Designing a minibinder for a Streptomyces SMI1/KNR4 family protein

The target is an SMI1/KNR4 family protein from Streptomyces, or possibly one domain of it.

Target sequence: MRIREYLSETPVGLFPIPRLHTPAGQEEVVALEQRSGQPLEPHYREFLSLTDGVDGFYLTMPIFGCKDWQEGGRAFSALRFLEALRESDTPVDVGLSEDIGLFPISVSQDGSQGIFMLNATDMLPERFWWVGEGSSSFFGTFGDLLTYAIDPRSYTPRETMD

Starting binder, the first template: MEMDFAALLAFLLREGGENLSDRTQRFLREAAKEFEEVEEELEEVDDEDDEERREEIRFRMNMILLEAILPLIKRA

Backbone model:
């Protein structure tokens, strides 16, 4: 989305100063895989080896790194959104099973949107789900997610899995 | 610990530069230069009434970051 269009539709001051983080170490990535209960999606895993998350990915939404799940880390705030999402009809309405594995990799500051890595054992072709504020978008890889965030016209996500 | 964007790009070019085309390497060096220039623009905006300009600069910084990272993760 071009900034001029964005500013005409969105309150001023939503972009944080963009920040990269020290690359995640191998031990930190293994710990994150254990927390998620699965191997990380390969593009997301590579991303963490370059930077342990990023601030300013999209509006108030960061991409979580390994350190965001340590004690006092910001990623735990996404669990509230996940809980609300599980209690809603939204996953079933977009063609996901009620017990689909969802591991949060982002949440907006106001808790209105989230991005999840889907569990690989569910055998879905898409591995990422960006959901909230009446929208649903599925992405094949973390690279597809980034491609879309950079230029929505360069990637057309599916809205449902039916 | 946070890391300066130019330092991160220099690190990434050192770690993976031999697998990147000359065009890609040139693109990443230009992205680092552009990011530094845009960062200086943000530091020089002192007019509180120019919030649109601040948001534009931050948006450009975000796009430069994501555009630099994308080709690097896709080679995995």
């Amino acid at each position: 989305m071009r900034i001029r269009e964005y500013l005409s539709e969105t309150p001023v001051g939503l972009f944080p100063i963009p920040r990269l983080h020290t690359p995640a170490g191998q031990e930190e990535v293994v710990a994150l895989e254990q927390r998620s209960g699965q191997p990380l999606e390969p593009h997301y895993r590579e991303f963490l080896s370059l930077t342990d998350g990023v601030d300013g990915f999209y509006l108030t939404m960061p991409i979580f790194g390994c350190k965001d799940w340590q004690e006092g880390g910001r990623a735990f705030s996404a669990l509230r959104f996940l809980e609300a999402l599980r209690e809603s009809d939204t996953p079933v309405d977009v063609g996901l099973s009620e017990d689909i594995g969802l591991f949060p990799i982002s949440v907006s500051q106001d808790g209105s949107q989230g991005i999840f890595m889907l569990n690989a054992t569910d055998m879905l072709p898409e591995r990422f789900w960006w959901v909230g504020e009446g929208s649903s978008s599925f992405f094949g890889t973390f690279g597809d997610l980034l491609t879309y965030a950079i230029d929505p016209r360069s990637y057309t996500p599916r809205e449902t899995m039916d | 610990m946070e890391m300066d964007f130019a330092a991160l790009l220099a690190f990434l070019l050192r770690e993976g530069g031999e697998n990147l085309s000359d065009r890609t390497q040139r693109f990443l060096r230009e992205a680092a230069k552009e990011f530094e220039e845009v960062e200086e623009e943000l530091e020089e905006v002192d007019d509180e009434d120019d919030e649109e300009r601040r948001e534009e600069i931050r948006f450009r910084m975000n796009m430069i970051l994501l555009e630099a990272i994308l080709p690097l993760i896709k080679r995995a």

Every structure and binding outcome here comes from prediction, and none from measurement.

Q: Is complex formation predicted to be favoured or disfavoured by E55H+E67L, both in the binder's third helix?

A: Disfavoured. In the template, E55 hydrogen-bonds to the backbone of target G13 and F15, and E67 rests against target I150. The mutant cannot be placed reliably, and either change could be responsible.

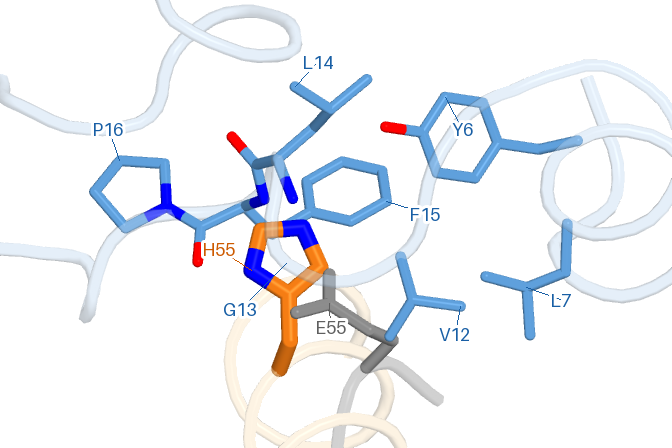
E55H laid onto the template's pose near target G13, L14 and F15, with the old side chain gray, the new one orange and target residues blue. These views use one predicted model apiece and draw its polar contacts as dashes; the text follows the consensus of the predictions, so the two can differ.

Q: If the template acquires E2Q+L70Y, which way would predicted binding move?

A: Downward, most likely. E2, in the binder's opening loop, forms a salt bridge with target R19, while helix 3's L70 lies against target G143, L146, T147 and I150. Lost charge or added bulk might hurt, but the mutant's position is too uncertain to tell.

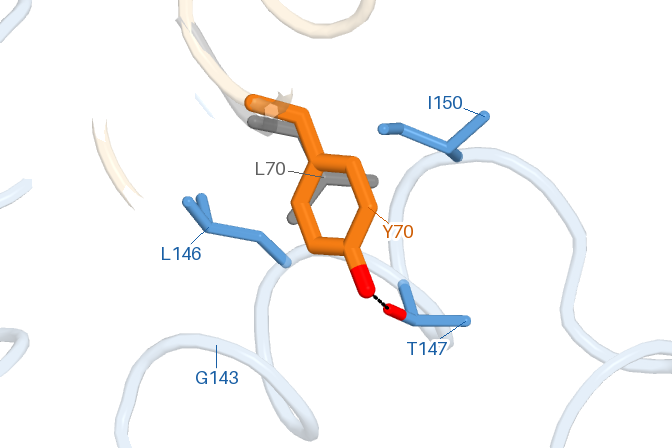
L70Y beside target G143, L146, T147 and I150.

Q: Does L66Y, in helix 3, do anything to predicted binding?

A: Not really, so the template stays. Tyrosine keeps leucine's contacts with target F57 and I150 and adds L146, while binder L70 loses I150. The site seems to accept a ring without rewarding it.

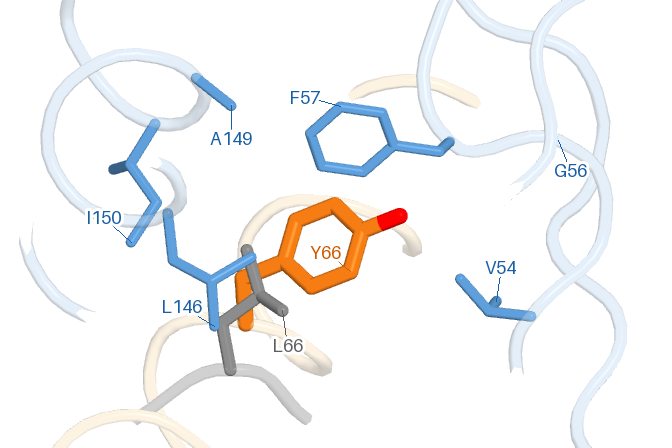
L66Y among target F57, L146 and I150.

Q: Does the prediction favour or disfavour the complex with M61W, in helix 3?

A: It disfavours it. M61 leans on target P18, and with tryptophan no dependable arrangement emerges. A broad, rigid ring may not fit where flexible methionine does.

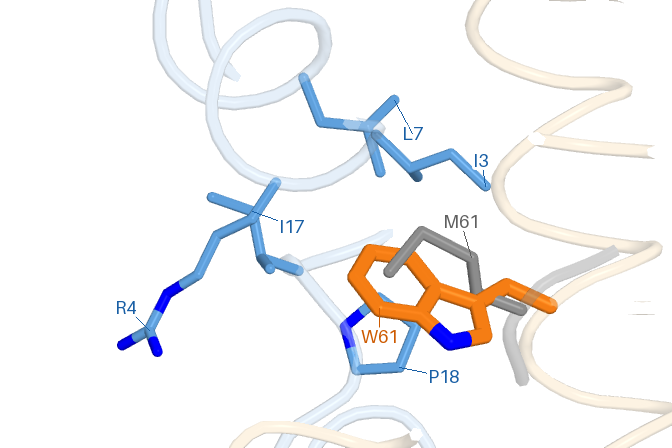
M61W near target I17 and P18.

Q: Suppose helix 3 takes on F59M: where would computed binding go?

A: Probably nowhere, and the template is unchanged. F59 touches target F15, whereas methionine finds no lasting partner. That aromatic contact appears dispensable here.

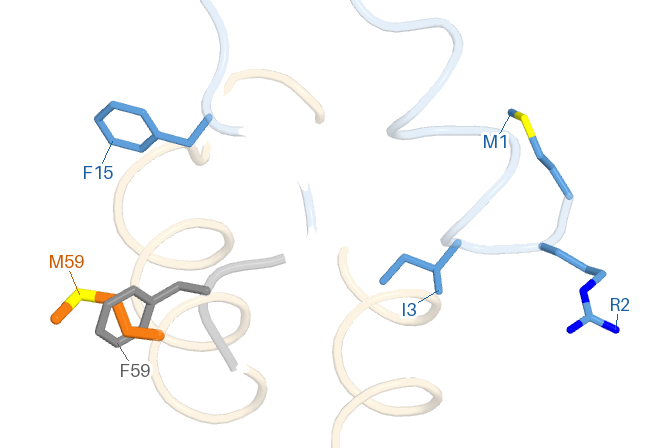
F59M near target I3 and F15.

Q: Is L66M+I69Q+I73V, all in helix 3, expected to affect binding?

A: Yes, it weakens it. L66 meets target F57 and I150, I69 meets F47, and I73 meets E46, F47 and F142. A polar glutamine and a shorter valine may suit this largely hydrophobic surface poorly, but the mutant has no clear placement and no single change can be blamed.

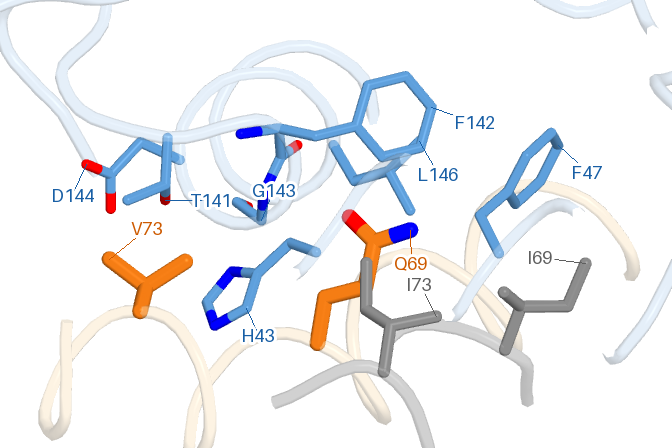
I69Q and I73V laid onto the template's pose near target H43, F47, F142 and L146.

Q: Is complex formation predicted to gain or lose from E51L+E56N+L70W, in helix 3?

A: It loses, and the pose becomes uncertain. Binder E51 only grazes target V12, and binder E56 has no regular contact. Crowding of the target helix around G143 by tryptophan is plausible, as with tyrosine earlier, though neither ring is tested alone.

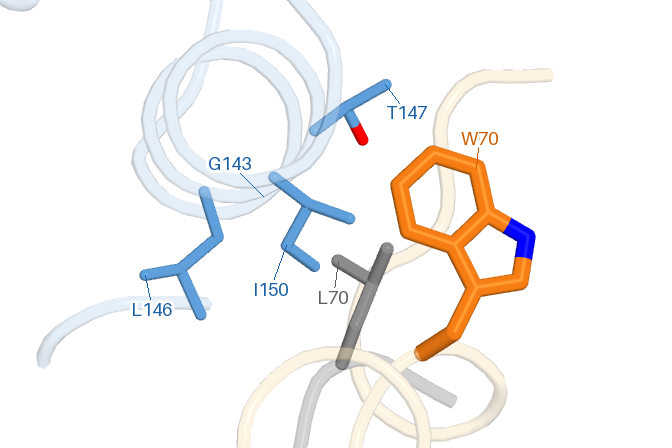
L70W laid onto the template's pose against target G143, L146, T147 and I150.

Q: With L12Y in helix 1, which direction would modelled binding take?

A: Most likely it stays flat, so the change is not kept. Tyrosine preserves the contact with target L50 and hydrogen-bonds to the backbone of S49 and L50. Meanwhile binder R58 loses its bond to target F15, which may cancel the gain.

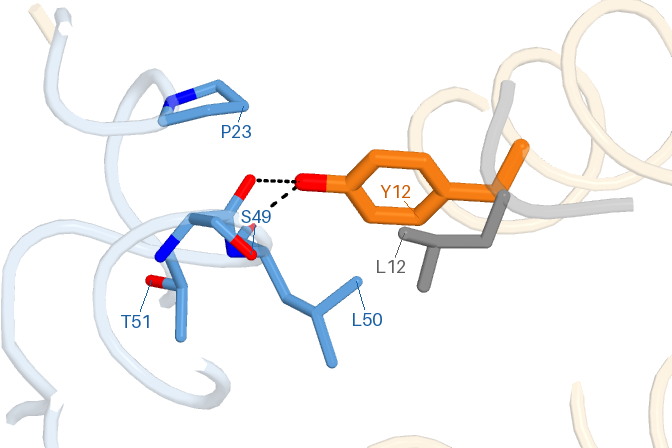
L12Y beside target S49 and L50.

Q: Does L8F+L66N, in helices 1 and 3, alter predicted binding?

A: Yes, it strengthens it, and this mutant becomes the template. F8 covers target L20, as leucine did, with a larger side chain. N66 lies against target L146 and I150, and its amide hydrogen-bonds to the backbone of F57, which leucine's side chain cannot do. Either change, or both, may supply the benefit.

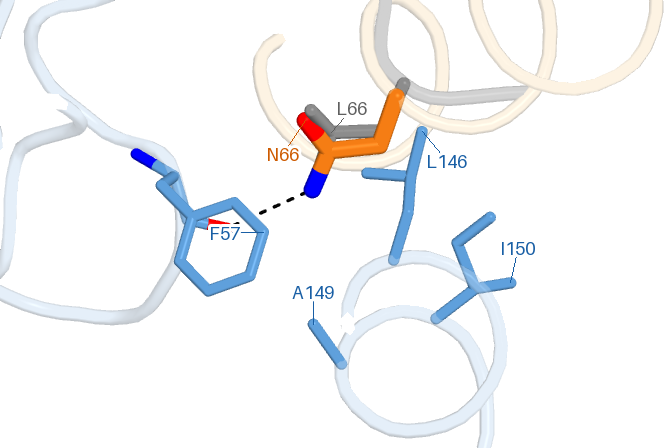
L66N among target F57, L146, A149 and I150.

Q: Is the modelled complex favoured or disfavoured by E67K, in helix 3?

A: Strongly disfavoured, with no trustworthy pose. E67's only partner is target I150, so the contacts do not explain the drop. Reversing the charge might upset the wider electrostatics or the binder itself.

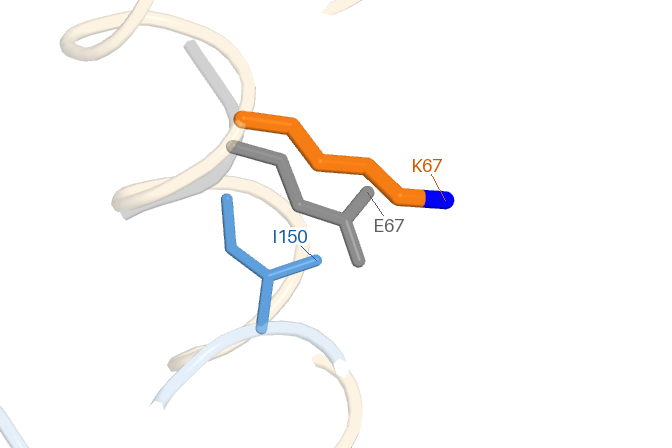
E67K next to target I150.

Q: If E2H enters the opening loop, where would predicted binding head?

A: Sharply downward, most likely. Histidine still touches target R19, but the salt bridge is gone. The binder shifts, and its F59 loses target F15 and L59. The charge pair probably helps hold the binder in position.

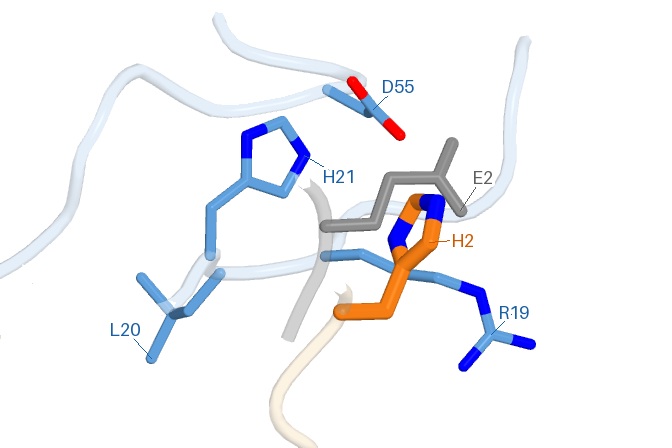
E2H near target R19, H21 and D55, with the old binder laid onto the new pose.

Q: Does E55N, in helix 3, make any difference to computed binding?

A: Yes, it strengthens it, and N55 joins the template. Glutamate hydrogen-bonds to the backbone of target L14 and F15. Asparagine bonds to that of G13 and F15 and nestles against L7, L14 and F15, while binder E51 and R54 also reach L14. A short amide, able to donate and accept hydrogen bonds, seems to fit this loop better.

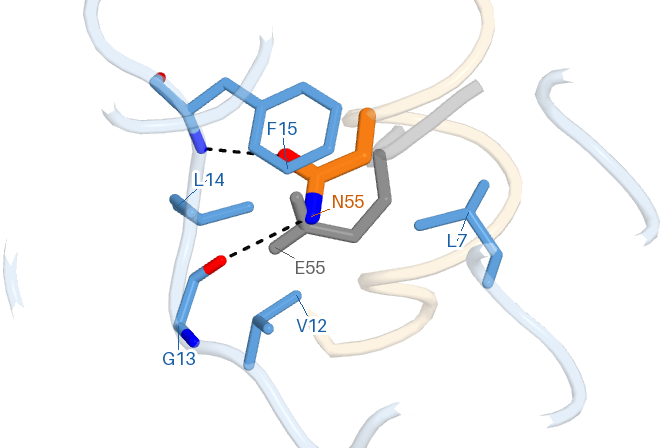
E55N among target L7, G13, L14 and F15.

Q: Is complex formation expected to be helped or hindered by E2Q+N55G+I69T, in the opening loop and helix 3?

A: Greatly hindered. The mutant gives up the charge that pairs with target R19, the amide that grips G13 and F15, and some hydrophobic bulk against F47 and L146. No convincing pose results, and the three effects cannot be separated.

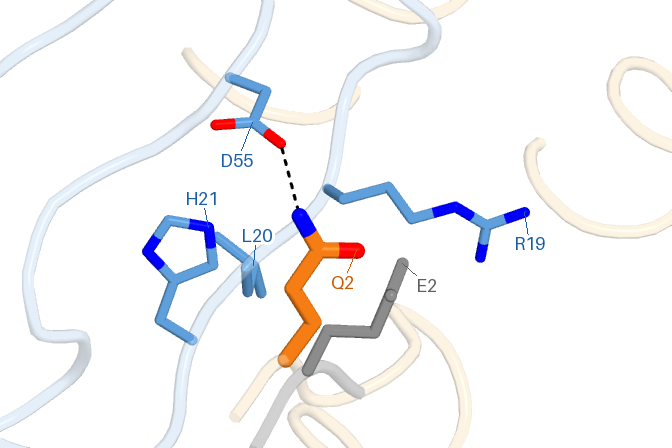
E2Q near target R19, H21 and D55.

Q: Were the template to acquire N55G alone, how would predicted binding move?

A: Steeply downward, most likely. Glycine loses the hydrogen bonds and merely brushes target L7 and F15, and binder E51 lets go of L14. Glycine may also loosen the helix. This change alone could account for a drop as large as the previous mutant's.

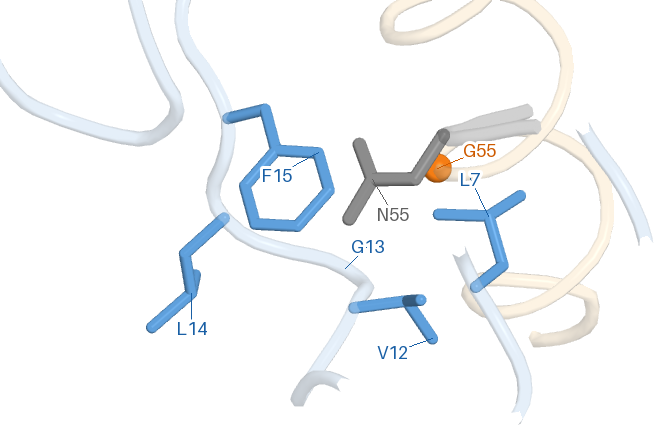
N55G beside target L7, G13, L14 and F15.

Q: Does R58L, in helix 3, have any predicted effect on binding?

A: Yes, it weakens it. Leucine keeps arginine's contacts with target F15 and I17, but loses L14 and the hydrogen bond to F15's backbone. The loop apparently rewards a long side chain with a polar tip.

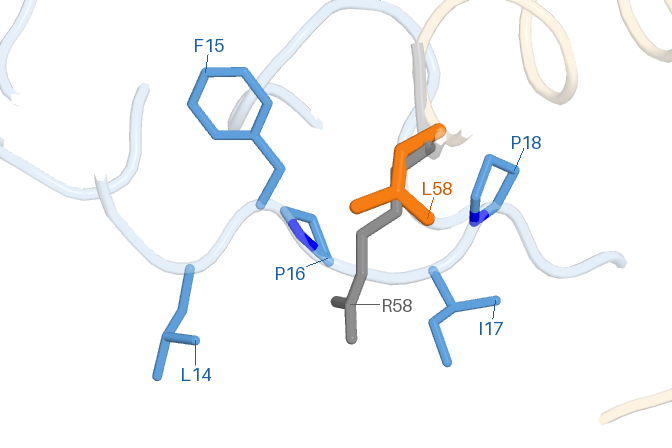
R58L along target L14, F15 and I17.

Q: Is the computed complex favoured or disfavoured by M1S+G16R+I69L, in the opening loop and helices 1 and 3?

A: Favoured, and all three enter the template. S1 keeps the backbone bonds to target T22 and adds another hydrogen bond to it. Where glycine had no steady partner, R16 forms a salt bridge with target E46 and a hydrogen bond with S49. L69 retains target F47 but loses L146. The new polar links are a plausible cause, though no change is isolated.

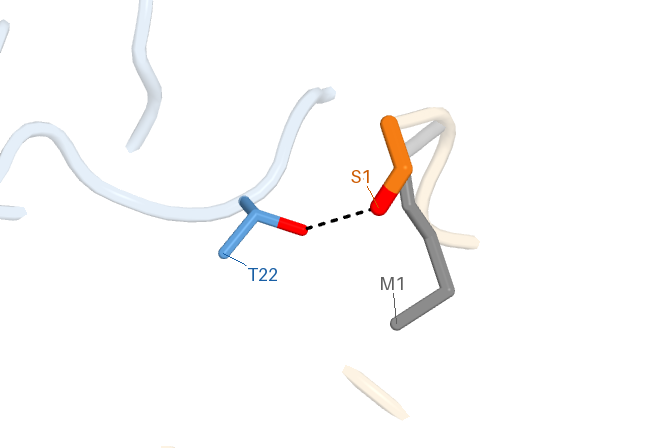
M1S beside target T22.

Q: Given N62A in helix 3, which way would predicted binding go?

A: Upward, most likely, and the change is kept. N62 touches target P18, G56 and F57 but by now forms no hydrogen bond with the target. Alanine touches only P18, and binder L65 gains target R19. Replacing an unpaired amide with a small, helix-friendly residue may ease the fit.

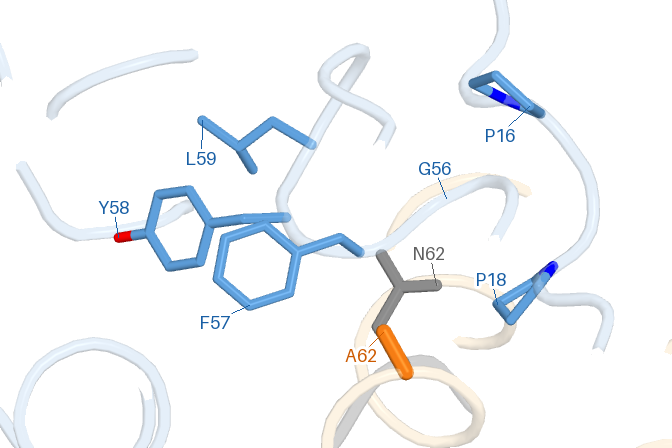
N62A near target P18, G56 and F57.

The best design overall carries M1S+L8F+G16R+E55N+N62A+L66N+I69L. It is predicted to bind far better than the start, with a confidently modelled interface.

Final sequence: SEMDFAAFLAFLLRERGENLSDRTQRFLREAAKEFEEVEEELEEVDDEDDEERRNEIRFRMAMILNEALLPLIKRA

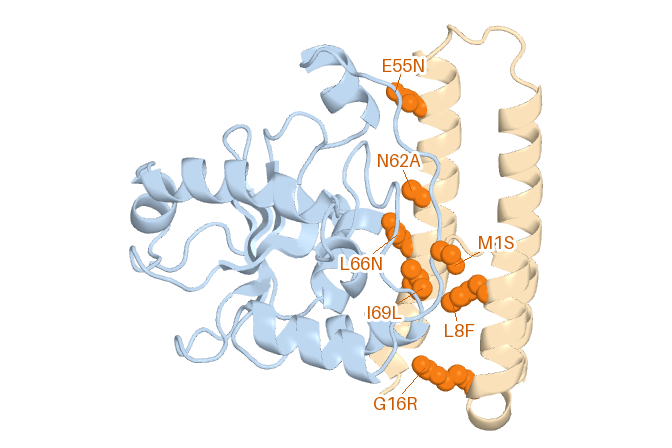
The final complex, with the target pale blue, the binder pale orange and the side chains that differ from the start as orange spheres.

The predictions favour a binder that grips the target's G13 to T22 loop with well-placed polar groups. The clearest cases are glutamate at binder position 2 for target R19, asparagine at 55 for the G13 and F15 backbone, and arginine at 58 along L14 to P18. Beside target P18, they prefer a small alanine at 62 and methionine over tryptophan at 61. Glutamate at 67 is also worth keeping, for unclear reasons.

Binder F8, L65, L69, L70, L72 and I73 supply hydrophobic cover for target L20, F47, L50, F142, L146 and I150. Binder S1, R16 and N66 add polar links to target T22, E46 and F57 respectively, although these three, like F8 and L69, are supported only in combination.

The predictions argue against histidine at 2, glycine at 55, leucine at 58, tryptophan at 61 and lysine at 67. More tentatively, they discourage large rings at 70 and polar residues at 69. Tyrosine at 12 or 66 adds contacts but brings no predicted gain.